# An antibody interface with a Bacillales helix-turn-helix protein

## The site and the starting interface

A surface that mixes lysines and arginines with glutamates poses a difficult chemical problem. A binder must accommodate both signs of charge, compensate for the water it displaces, and cover the nonpolar side chains scattered between them. The target, a helix-turn-helix domain-containing protein from Bacillales, presented such a surface to an antibody Fv.

Target sequence: MSVKQSKKRYAVRVDHDLLEKCARNRELSKKAYRVLLYLLTIADSKEVTEISQKIIADEIDMDKTSVSLALKELKLEGIIEHFPYSQHIMFVNIDEEEEEYL

Starting Fv: VH: DVQLKQSGSSLVQPSQSLSVTCTVSGFSLAYSTIHWVRQSPGKGLEWLGVIHSPGRTKYNAAFISRLSITKDNSKSQVFFKMNSLQARDTAIYYCARFSINIDNKYESHYWGQGTSVTVSS VL: DIQVTQTPSSLSASLGGKVTITCKTSQDIEKLLAWYQHKPGKGPRLLIHYASRLQPGIPSRFSGSGSGRDYSFSISNLEPEDIATYYCLQLDDGLTFGGGTKLEIK

In silico complex, binder last:
């Protein structure tokens, strides 16, 4: 059984390269940035768990459809991986191995 | 503006490797995502793989064992390599950029000019 | 992951006529579907994005519609330059092209 430590009592740590790459991506929408910033505030290291589009929508006062599309925009740019069935989002390149080749 | 320029056409012998270079301009490769797609007579358009801004790749499962995508951000170049080519791999290979902006629900789709690859026997 | 079924695989139609091509997806893709024209010797040409939005410079005789899992693409007032193969592309999760529709003018 693993024990998870809460990081909510500390400042949020964000990967420098992730922030720089997002800030320099001229094609990301304002809504995508708002969703991304919110996710970073609640992330536990490299991931966000127990998250749904409704929770995000309520927390940042954005309609659920816009949240869904913002997450897809972030996914298409390779900033996140989104697993909606398990309510899980992972940030790309935070303590992550490359995909294996056969 | 935005351009993707690919290296020229190739004649490749069976079991040899294909290498294609995609040089981009009008946007920063370091902060962008590039896809690879091919068009073959038998299967039409097929997605092959992608390289994301941090260098992470994902590949179509049918090609993962013989496909490698890398890049050099300082040269604005993406490198596509596919090993063990056979006759069925004869196709036009493309690099492409796809982006979505949900504020205006606009999509930007840019393609290289294509690289014709013929696998001879 | 997302399967795309494009029908028909080929069409034959008269000049000035209208054709319709459909794409069905294995899950709701929230209109993240594009339509492409591909001609021999040329790269793929984007016609329509976000299911129904015409690209700048594309004639209004091209149209798209649909939502959820069901999408349609139509060409009205067919012209000789419309001889091509047409593909849909879903961009919701990964990228998946439809099998293509070869259009001929009889």
């Amino acid at each position: 059984m693993s024990v998870k430590q809460s990081k909510k009592r500390y400042a949020v740590r964000v990967d420098h390269d992730l922030l720089e790459k997002c800030a320099r991506n001229r094609e990301l929408s304002k809504k995508a940035y708002r969703v991304l910033l919110y996710l970073l505030t609640i992330a536990d290291s490299k991931e966000v768990t127990e998250i749904s589009q409704k929770i995000i929508a309520d927390e940042i006062d954005m309609d659920k459809t816009s949240v869904s599309l913002a997450l897809k925009e972030l996914k298409l740019e390779g900033i996140i991986e989104h697993f909606p069935y398990s309510q899980h989002i992972m940030f790309v390149n935070i303590d992550e191995e490359e995909e294996e080749y056969l | 503006d935005v351009q993707l320029k690919q290296s020229g056409s190739s004649l490749v012998q069976p079991s040899q490797s294909l290498s294609v270079t995609c040089t981009v301009s009008g946007f920063s490769l370091a902060y962008s995502t590039i896809h690879w797609v091919r068009q073959s007579p038998g299967k039409g358009l097929e997605w092959l793989g992608v390289i994301h801004s941090p260098g992470r790749t994902k590949y179509n499962a049918a090609f993962i064992s013989r496909l490698s995508i890398t890049k050099d951000n300082s040269k604005s170049q993406v490198f596509f390599k596919m090993n063990s080519l056979q006759a069925r791999d004869t196709a036009i290979y493309y690099c492409a950029r796809f982006s979505i902006n949900i504020d205006n629900k606009y999509e930007s789709h840019y393609w290289g000019q294509g690289t014709s690859v013929t696998v001879s026997s | 992951d997302i399967q795309v079924t494009q029908t028909p695989s080929s069409l034959s139609a008269s000049l000035g006529g209208k054709v319709t091509i459909t794409c069905k997806t294995s899950q709701d893709i929230e209109k993240l579907l594009a339509w492409y024209q591909h001609k021999p010797g040329k790269g793929p040409r984007l016609l329509i994005h976000y299911a129904s939005r015409l690209q700048p410079g594309i004639p209004s005789r091209f149209s798209g519609s649909g939502s959820g899992r069901d999408y349609s693409f139509s060409i009205s007032n067919l012209e000789p330059e419309d001889i091509a193969t047409y593909y849909c592309l879903q961009l919701d999760d990964g990228l998946t092209f439809g099998g293509g529709t070869k259009l001929e003018i009889k």

All structures and effects were computed rather than measured, with rankings reflecting how a structure prediction model rated each interface. Binder residues are marked HC (heavy chain) or LC (light chain), and numbering is sequential along each chain rather than following an antibody scheme.

At the start, the CDR-H1 and CDR-H2 loops lay against target Lys21, Arg24 and several residues from Glu77 onward. CDR-H3 reached both the target segment from Glu27 to Lys31 and the helix bearing Leu69 and Leu76, which the LC also contacted. Each candidate was made from the baseline, the best design at that point, and compared with it.

## The HC loops beside target Lys21

Replacing HC Pro54 with Thr in CDR-H2 gave a candidate that ranked higher. Proline had rested against target Asn93, whereas threonine lay against target Lys21 and Ile94. Its small, branched side chain may have fitted better between the lysine's hydrocarbon stem and the isoleucine, and removing the proline ring may also have relaxed the loop. HC Thr54 was carried forward.

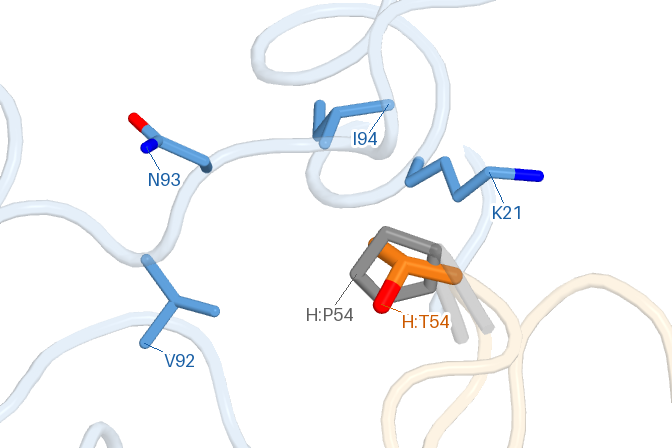
HC Pro54 to Thr, with the old side chain in gray, the new one in orange, and target Lys21, Val92, Asn93 and Ile94 in blue. Only one of the repeated predictions is pictured each time, with dashes for its possible hydrogen bonds; only those that persist from model to model count as bonds in the text.

HC Tyr31 to Asn, in CDR-H1, ranked far lower than the new baseline. Tyrosine had packed against target Lys21 and Arg24, and its backbone had hydrogen-bonded to target Asn25. The candidate could not be placed reliably on the target. An aromatic ring offers a broad face to long basic side chains, which a short amide probably could not reproduce.

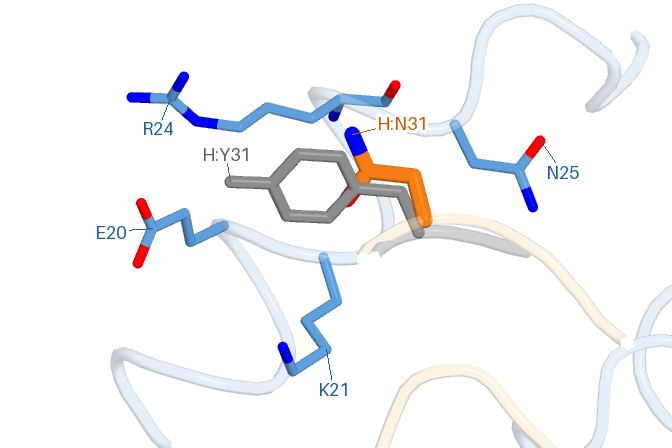
HC Tyr31 to Asn, overlaid on the baseline pose beside target Glu20, Lys21, Arg24 and Asn25.

## CDR-L3 and CDR-H2 along the target's C-terminal half

The candidate carrying LC Asp92 to Met in CDR-L3 also ranked far lower. Aspartate had lain against target Lys72 and formed a salt bridge with it, while the methionine variant yielded no dependable model of the complex. Methionine likely left the lysine's charged tip short of a polar partner.

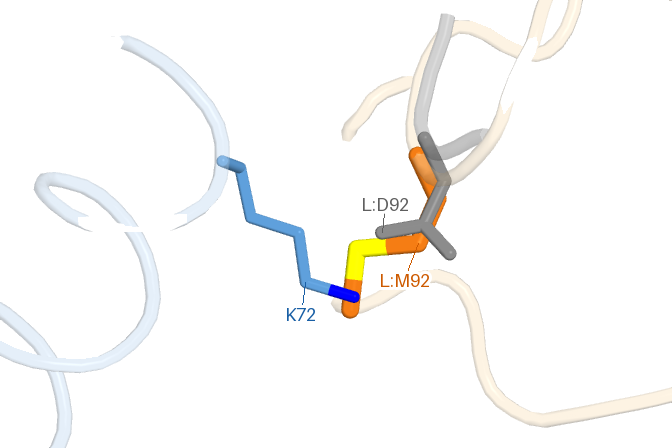
LC Asp92 to Met, superimposed on the baseline pose next to target Lys72.

With HC His52 to Tyr in CDR-H2, the design ranked lower. Histidine had touched target Gly78, and tyrosine extended that packing to target Glu77. Elsewhere, however, HC Thr33 lost its hydrogen bond to the backbone of target Glu77, HC Asn101 lost contact with target Ser29, and the backbone of HC Ile102 no longer bonded to target Glu73. The larger ring may have made room for itself by displacing neighboring loops.

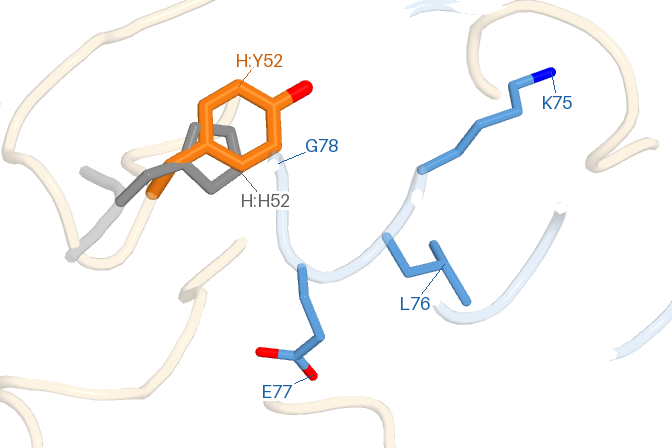
HC His52 to Tyr, shown with target Lys75, Leu76, Glu77 and Gly78.

LC Leu95 to Ser, in CDR-L3, ranked below the baseline as well. Leucine had only grazed target Leu76, and serine made no persistent target contact. Also lost were the backbone hydrogen bond from HC Tyr31 to target Asn25 and the packing of HC Thr54 against target Ile94. These indirect changes suggested that the leucine helped support the arrangement of the binding loops.

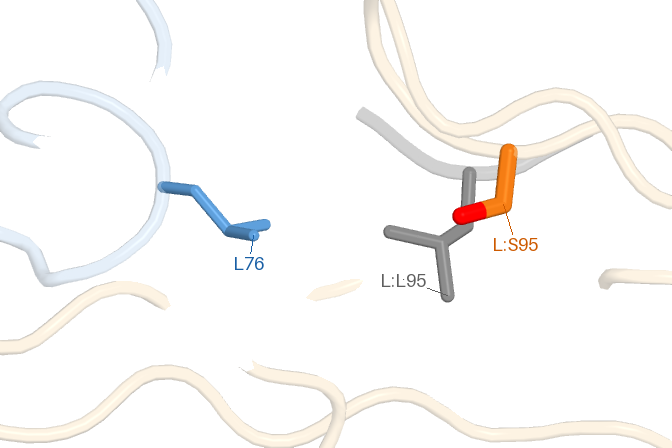
LC Leu95 to Ser, shown with target Leu76.

HC Arg56 to Tyr, in CDR-H2, left the ranking about the same. In the baseline, arginine lay against target Val92, and tyrosine reached both Val92 and Ile94. Either an arginine stem or an aromatic ring could apparently cover this nonpolar patch. The added contact brought no evident advantage, and HC Arg56 was retained.

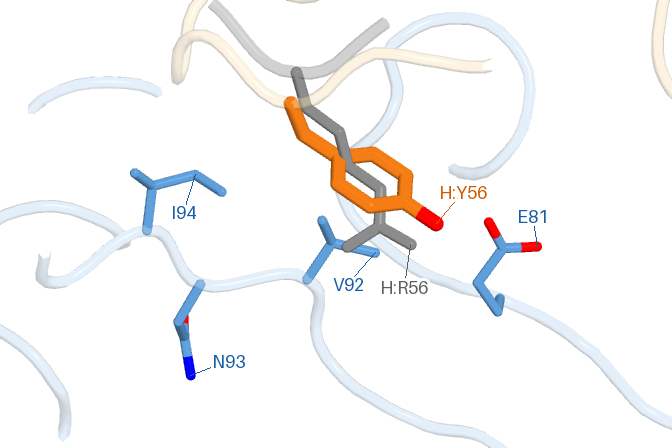
HC Arg56 to Tyr near target Glu81, Val92, Asn93 and Ile94.

## Charged and polar positions on both chains

A candidate combining HC Ser53 to Asp in CDR-H2 with HC Arg97 to Glu in CDR-H3 ranked far lower. The serine had made only marginal contact with target Lys21, but the arginine had formed salt bridges with target Glu27 and Glu77. No reliable arrangement of the complex emerged. Placing a negative charge between two glutamates was a plausible cause, although the pairing left each replacement's share unresolved.

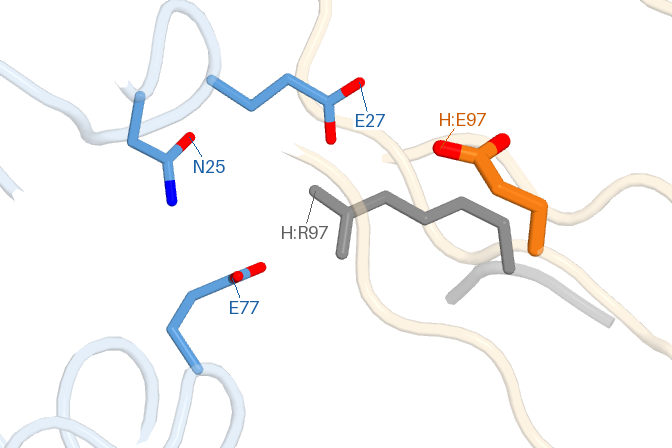
HC Arg97 to Glu, overlaid on the baseline pose with target Asn25, Glu27 and Glu77.

Pairing HC Arg97 to Leu with LC Asp93 to Gln, in CDR-L3, likewise ranked far lower. These neutral replacements removed the charges behind the arginine's salt bridges to target Glu27 and Glu77 and the aspartate's bridge to target Lys75. The binder's position became uncertain. Lost charge pairing could explain the result, but this candidate did not show which position mattered more.

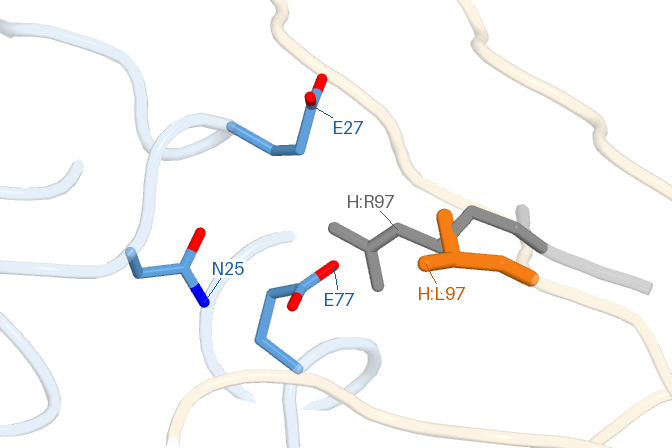
HC Arg97 to Leu beside target Asn25, Glu27 and Glu77.

The design ranked far lower when HC Asp103 to Tyr, in CDR-H3, accompanied LC Asp93 to Tyr. HC Asp103 had nestled against target Ser29 and Lys30 and hydrogen-bonded to the backbone of target Lys30 and Lys31, while LC Asp93 had paired with target Lys75. The prediction was too uncertain to assign new contacts. Bulky, neutral rings were probably poor substitutes for compact carboxylates at one or both sites.

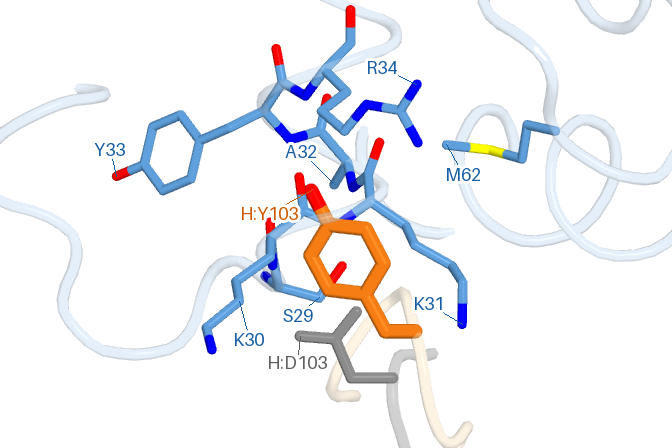
HC Asp103 to Tyr, laid onto the baseline pose with target Ser29 through Arg34 and Met62.

HC Thr54 to Asp, back in CDR-H2, ranked far below the baseline. Threonine had packed against target Lys21 and Ile94, and the aspartate variant had no well-defined placement. Although a nearby lysine might seem to invite an acid, both proline and threonine had fared better here. The cost of stripping water from a carboxylate beside target Ile94 may have outweighed any attraction.

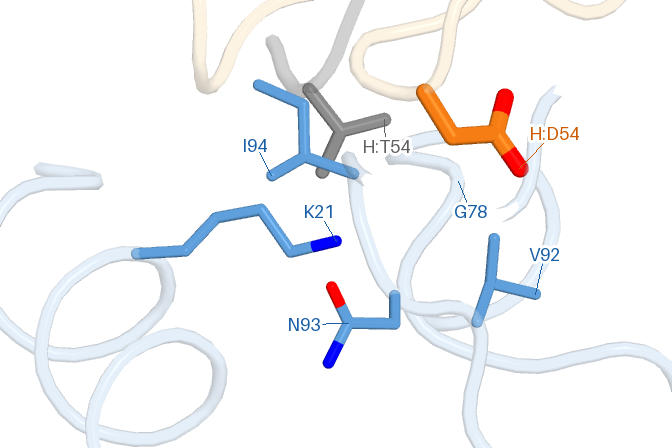
HC Thr54 to Asp among target Lys21, Gly78, Val92, Asn93 and Ile94.

Together, HC His35 to Trp in CDR-H1 and LC Asp92 to Asn ranked about level with the baseline, and neither was kept. Tryptophan, like histidine, merely brushed target Leu76. Asparagine formed a hydrogen bond with target Lys72 in place of the aspartate's salt bridge and packing. Set beside the methionine result, this suggested that LC position 92 needed a polar partner for the lysine more than a full charge, though the two replacements could have offset each other.

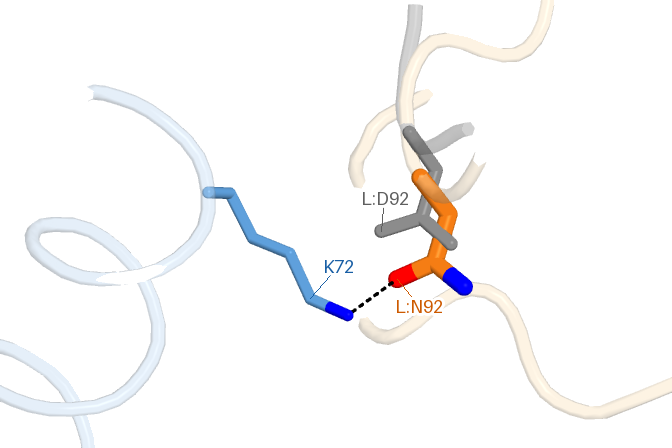
LC Asp92 to Asn beside target Lys72.

HC Arg56 to Ala combined with HC Asp103 to Phe ranked lower. Alanine lacked the long side chain that had covered target Val92, and the phenylalanine ring could not reproduce the hydrogen bonds to the backbone of target Lys30 and Lys31. Either loss could have contributed, and no trustworthy model of the complex was available to distinguish them.

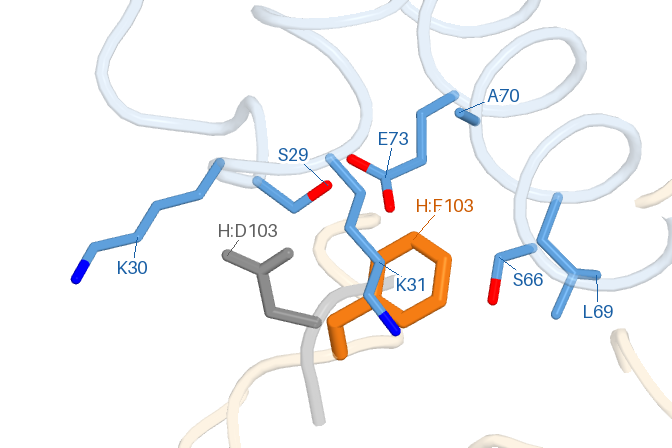
HC Asp103 to Phe with target Ser29, Lys30, Lys31, Leu69 and Glu73 among the surrounding residues.

On its own, LC Asp93 to Gln ranked far lower. The replacement removed the charge that had paired with target Lys75, and the binder could no longer be positioned with confidence. Because glutamine is polar but neutral and longer, the result pointed to a need for aspartate's charge, its shorter reach, or both. This replacement alone could also have accounted for the earlier decline when it accompanied HC Arg97 to Leu.

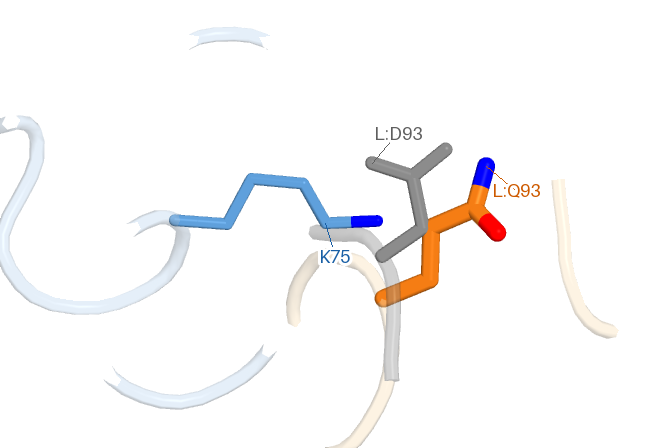
LC Asp93 to Gln beside target Lys75.

The single replacement HC Asp103 to Gln also ranked far lower. Aspartate's fit against target Ser29 and the backbone of Lys30 and Lys31 gave way to an unresolved interface. A short carboxylate is well suited to accepting hydrogen bonds from exposed backbone NH groups at the start of a helix. Such a role would fit the poor showing of glutamine and of the candidates with aromatic residues here.

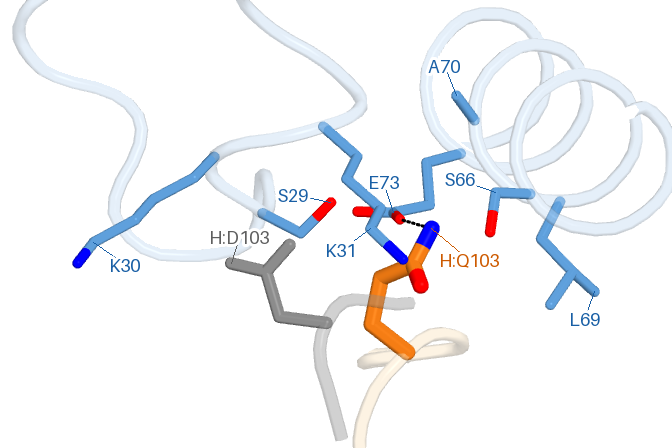
HC Asp103 to Gln near target Ser29, Lys30, Lys31, Ser66, Leu69, Ala70 and Glu73.

## CDR-H3 between target Leu76 and the Glu27 loop

HC Ile100 to Leu, in CDR-H3, ranked higher and became the baseline. Isoleucine had contacted target Leu76, whereas leucine spread across target Lys72, Glu73 and Leu76. Moving the branch point one carbon outward apparently let the same nonpolar volume lie more fully along the helix.

Other contacts shifted too. HC Tyr31 gained a hydrogen bond to target Glu20, and HC Asn101 gained one to the backbone of target Leu28. HC Arg97 settled against target Glu27 but lost its salt bridge to Glu77, and HC Ile102 lost contact with target Lys31 and Ala70. The benefit may therefore have included a wider adjustment of the interface.

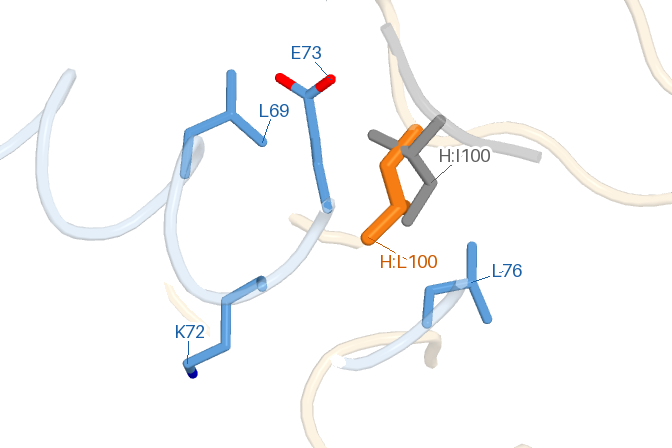
HC Ile100 to Leu alongside target Leu69, Lys72, Glu73 and Leu76.

A candidate with HC Asn104 to Arg in CDR-H3 and LC Asp92 to Ser ranked higher again, and both replacements were carried forward. Asparagine had scarcely reached target Arg26. Arginine hydrogen-bonded to that residue's backbone, lay against target Glu27 and formed a salt bridge with it. On the LC, serine hydrogen-bonded to target Lys72 in place of aspartate's salt bridge and packing, while LC Leu32 regained contact with target Leu69. The arginine's reach and charge offered an attractive explanation, but neither replacement was tested alone, so the gain belonged to the pair.

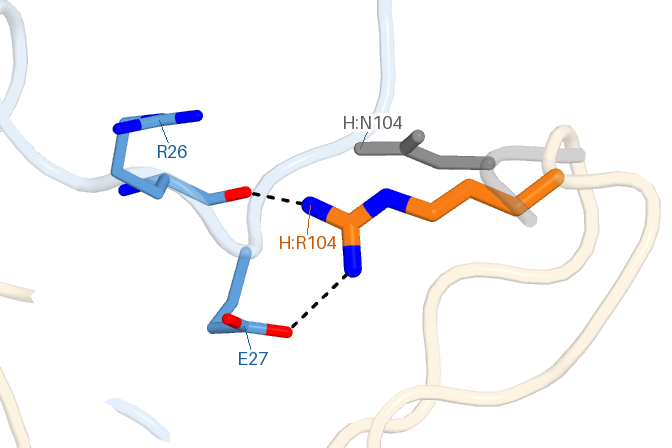
HC Asn104 to Arg beside target Arg26 and Glu27.

The ranking was essentially unchanged by HC Ser108 to Asn in CDR-H3. Serine had been at the fringe of target Glu27, and asparagine made no lasting target contact. Neither appeared to contribute much to the interface, and the serine stayed.

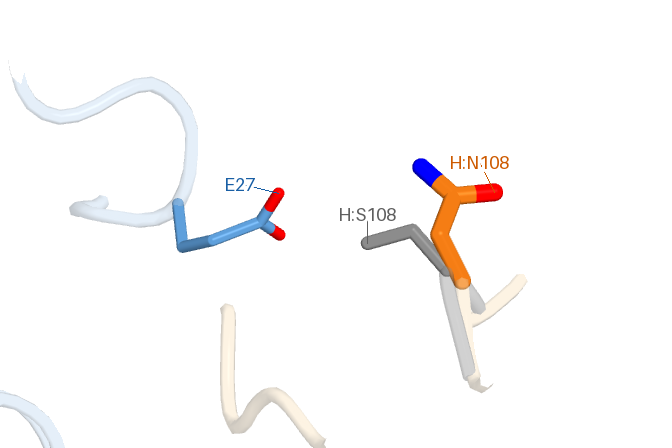
HC Ser108 to Asn, shown with target Glu27.

## The assembled interface

The best design combined HC Pro54 to Thr, HC Ile100 to Leu, HC Asn104 to Arg and LC Asp92 to Ser. It ranked far higher than the starting Fv, and its interface was predicted with moderate confidence.

Final Fv: VH: DVQLKQSGSSLVQPSQSLSVTCTVSGFSLAYSTIHWVRQSPGKGLEWLGVIHSTGRTKYNAAFISRLSITKDNSKSQVFFKMNSLQARDTAIYYCARFSLNIDRKYESHYWGQGTSVTVSS VL: DIQVTQTPSSLSASLGGKVTITCKTSQDIEKLLAWYQHKPGKGPRLLIHYASRLQPGIPSRFSGSGSGRDYSFSISNLEPEDIATYYCLQLSDGLTFGGGTKLEIK

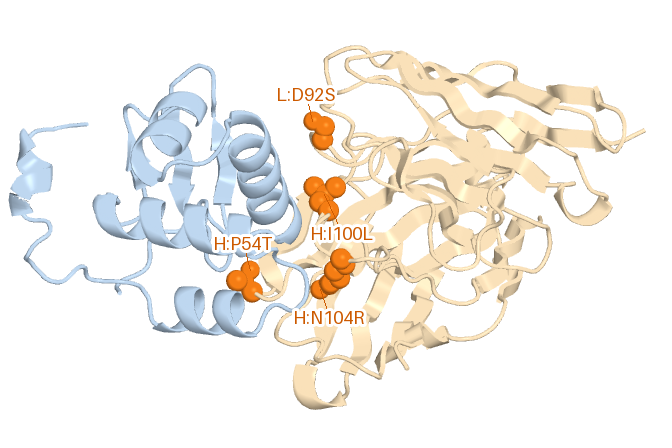
The whole final complex, with the target in pale blue, the binder in pale orange, and side chains that differ from the start as orange spheres.

## What the site asks of a binder

The predictions favored short acidic side chains at LC Asp93, facing target Lys75, and at HC Asp103, facing the target backbone around Lys30. Even glutamine was a poor substitute at either position. Near target Glu27 they favored positive charge, supplied by HC Arg97 and HC Arg104, although the evidence for both came from paired replacements. Opposite target Lys72, LC position 92 accommodated the small polar residues Asp, Asn and Ser, the latter two tested only alongside other changes.

For packing, the predictions preferred an aromatic ring at HC Tyr31 against target Lys21 and Arg24, a small neutral threonine at HC position 54 beside target Ile94, and leucine at HC position 100 along the helix bearing target Leu76. They also favored keeping LC Leu95 despite its slight direct contact.

The changes they disfavored included removing either anchoring aspartate, shrinking HC Tyr31 to an amide, placing an acid at HC position 54 or methionine at LC position 92, and enlarging HC His52 to Tyr. Added contact alone did not secure a higher rank, and the favored side chains appeared to match the local shape as well as the local charge.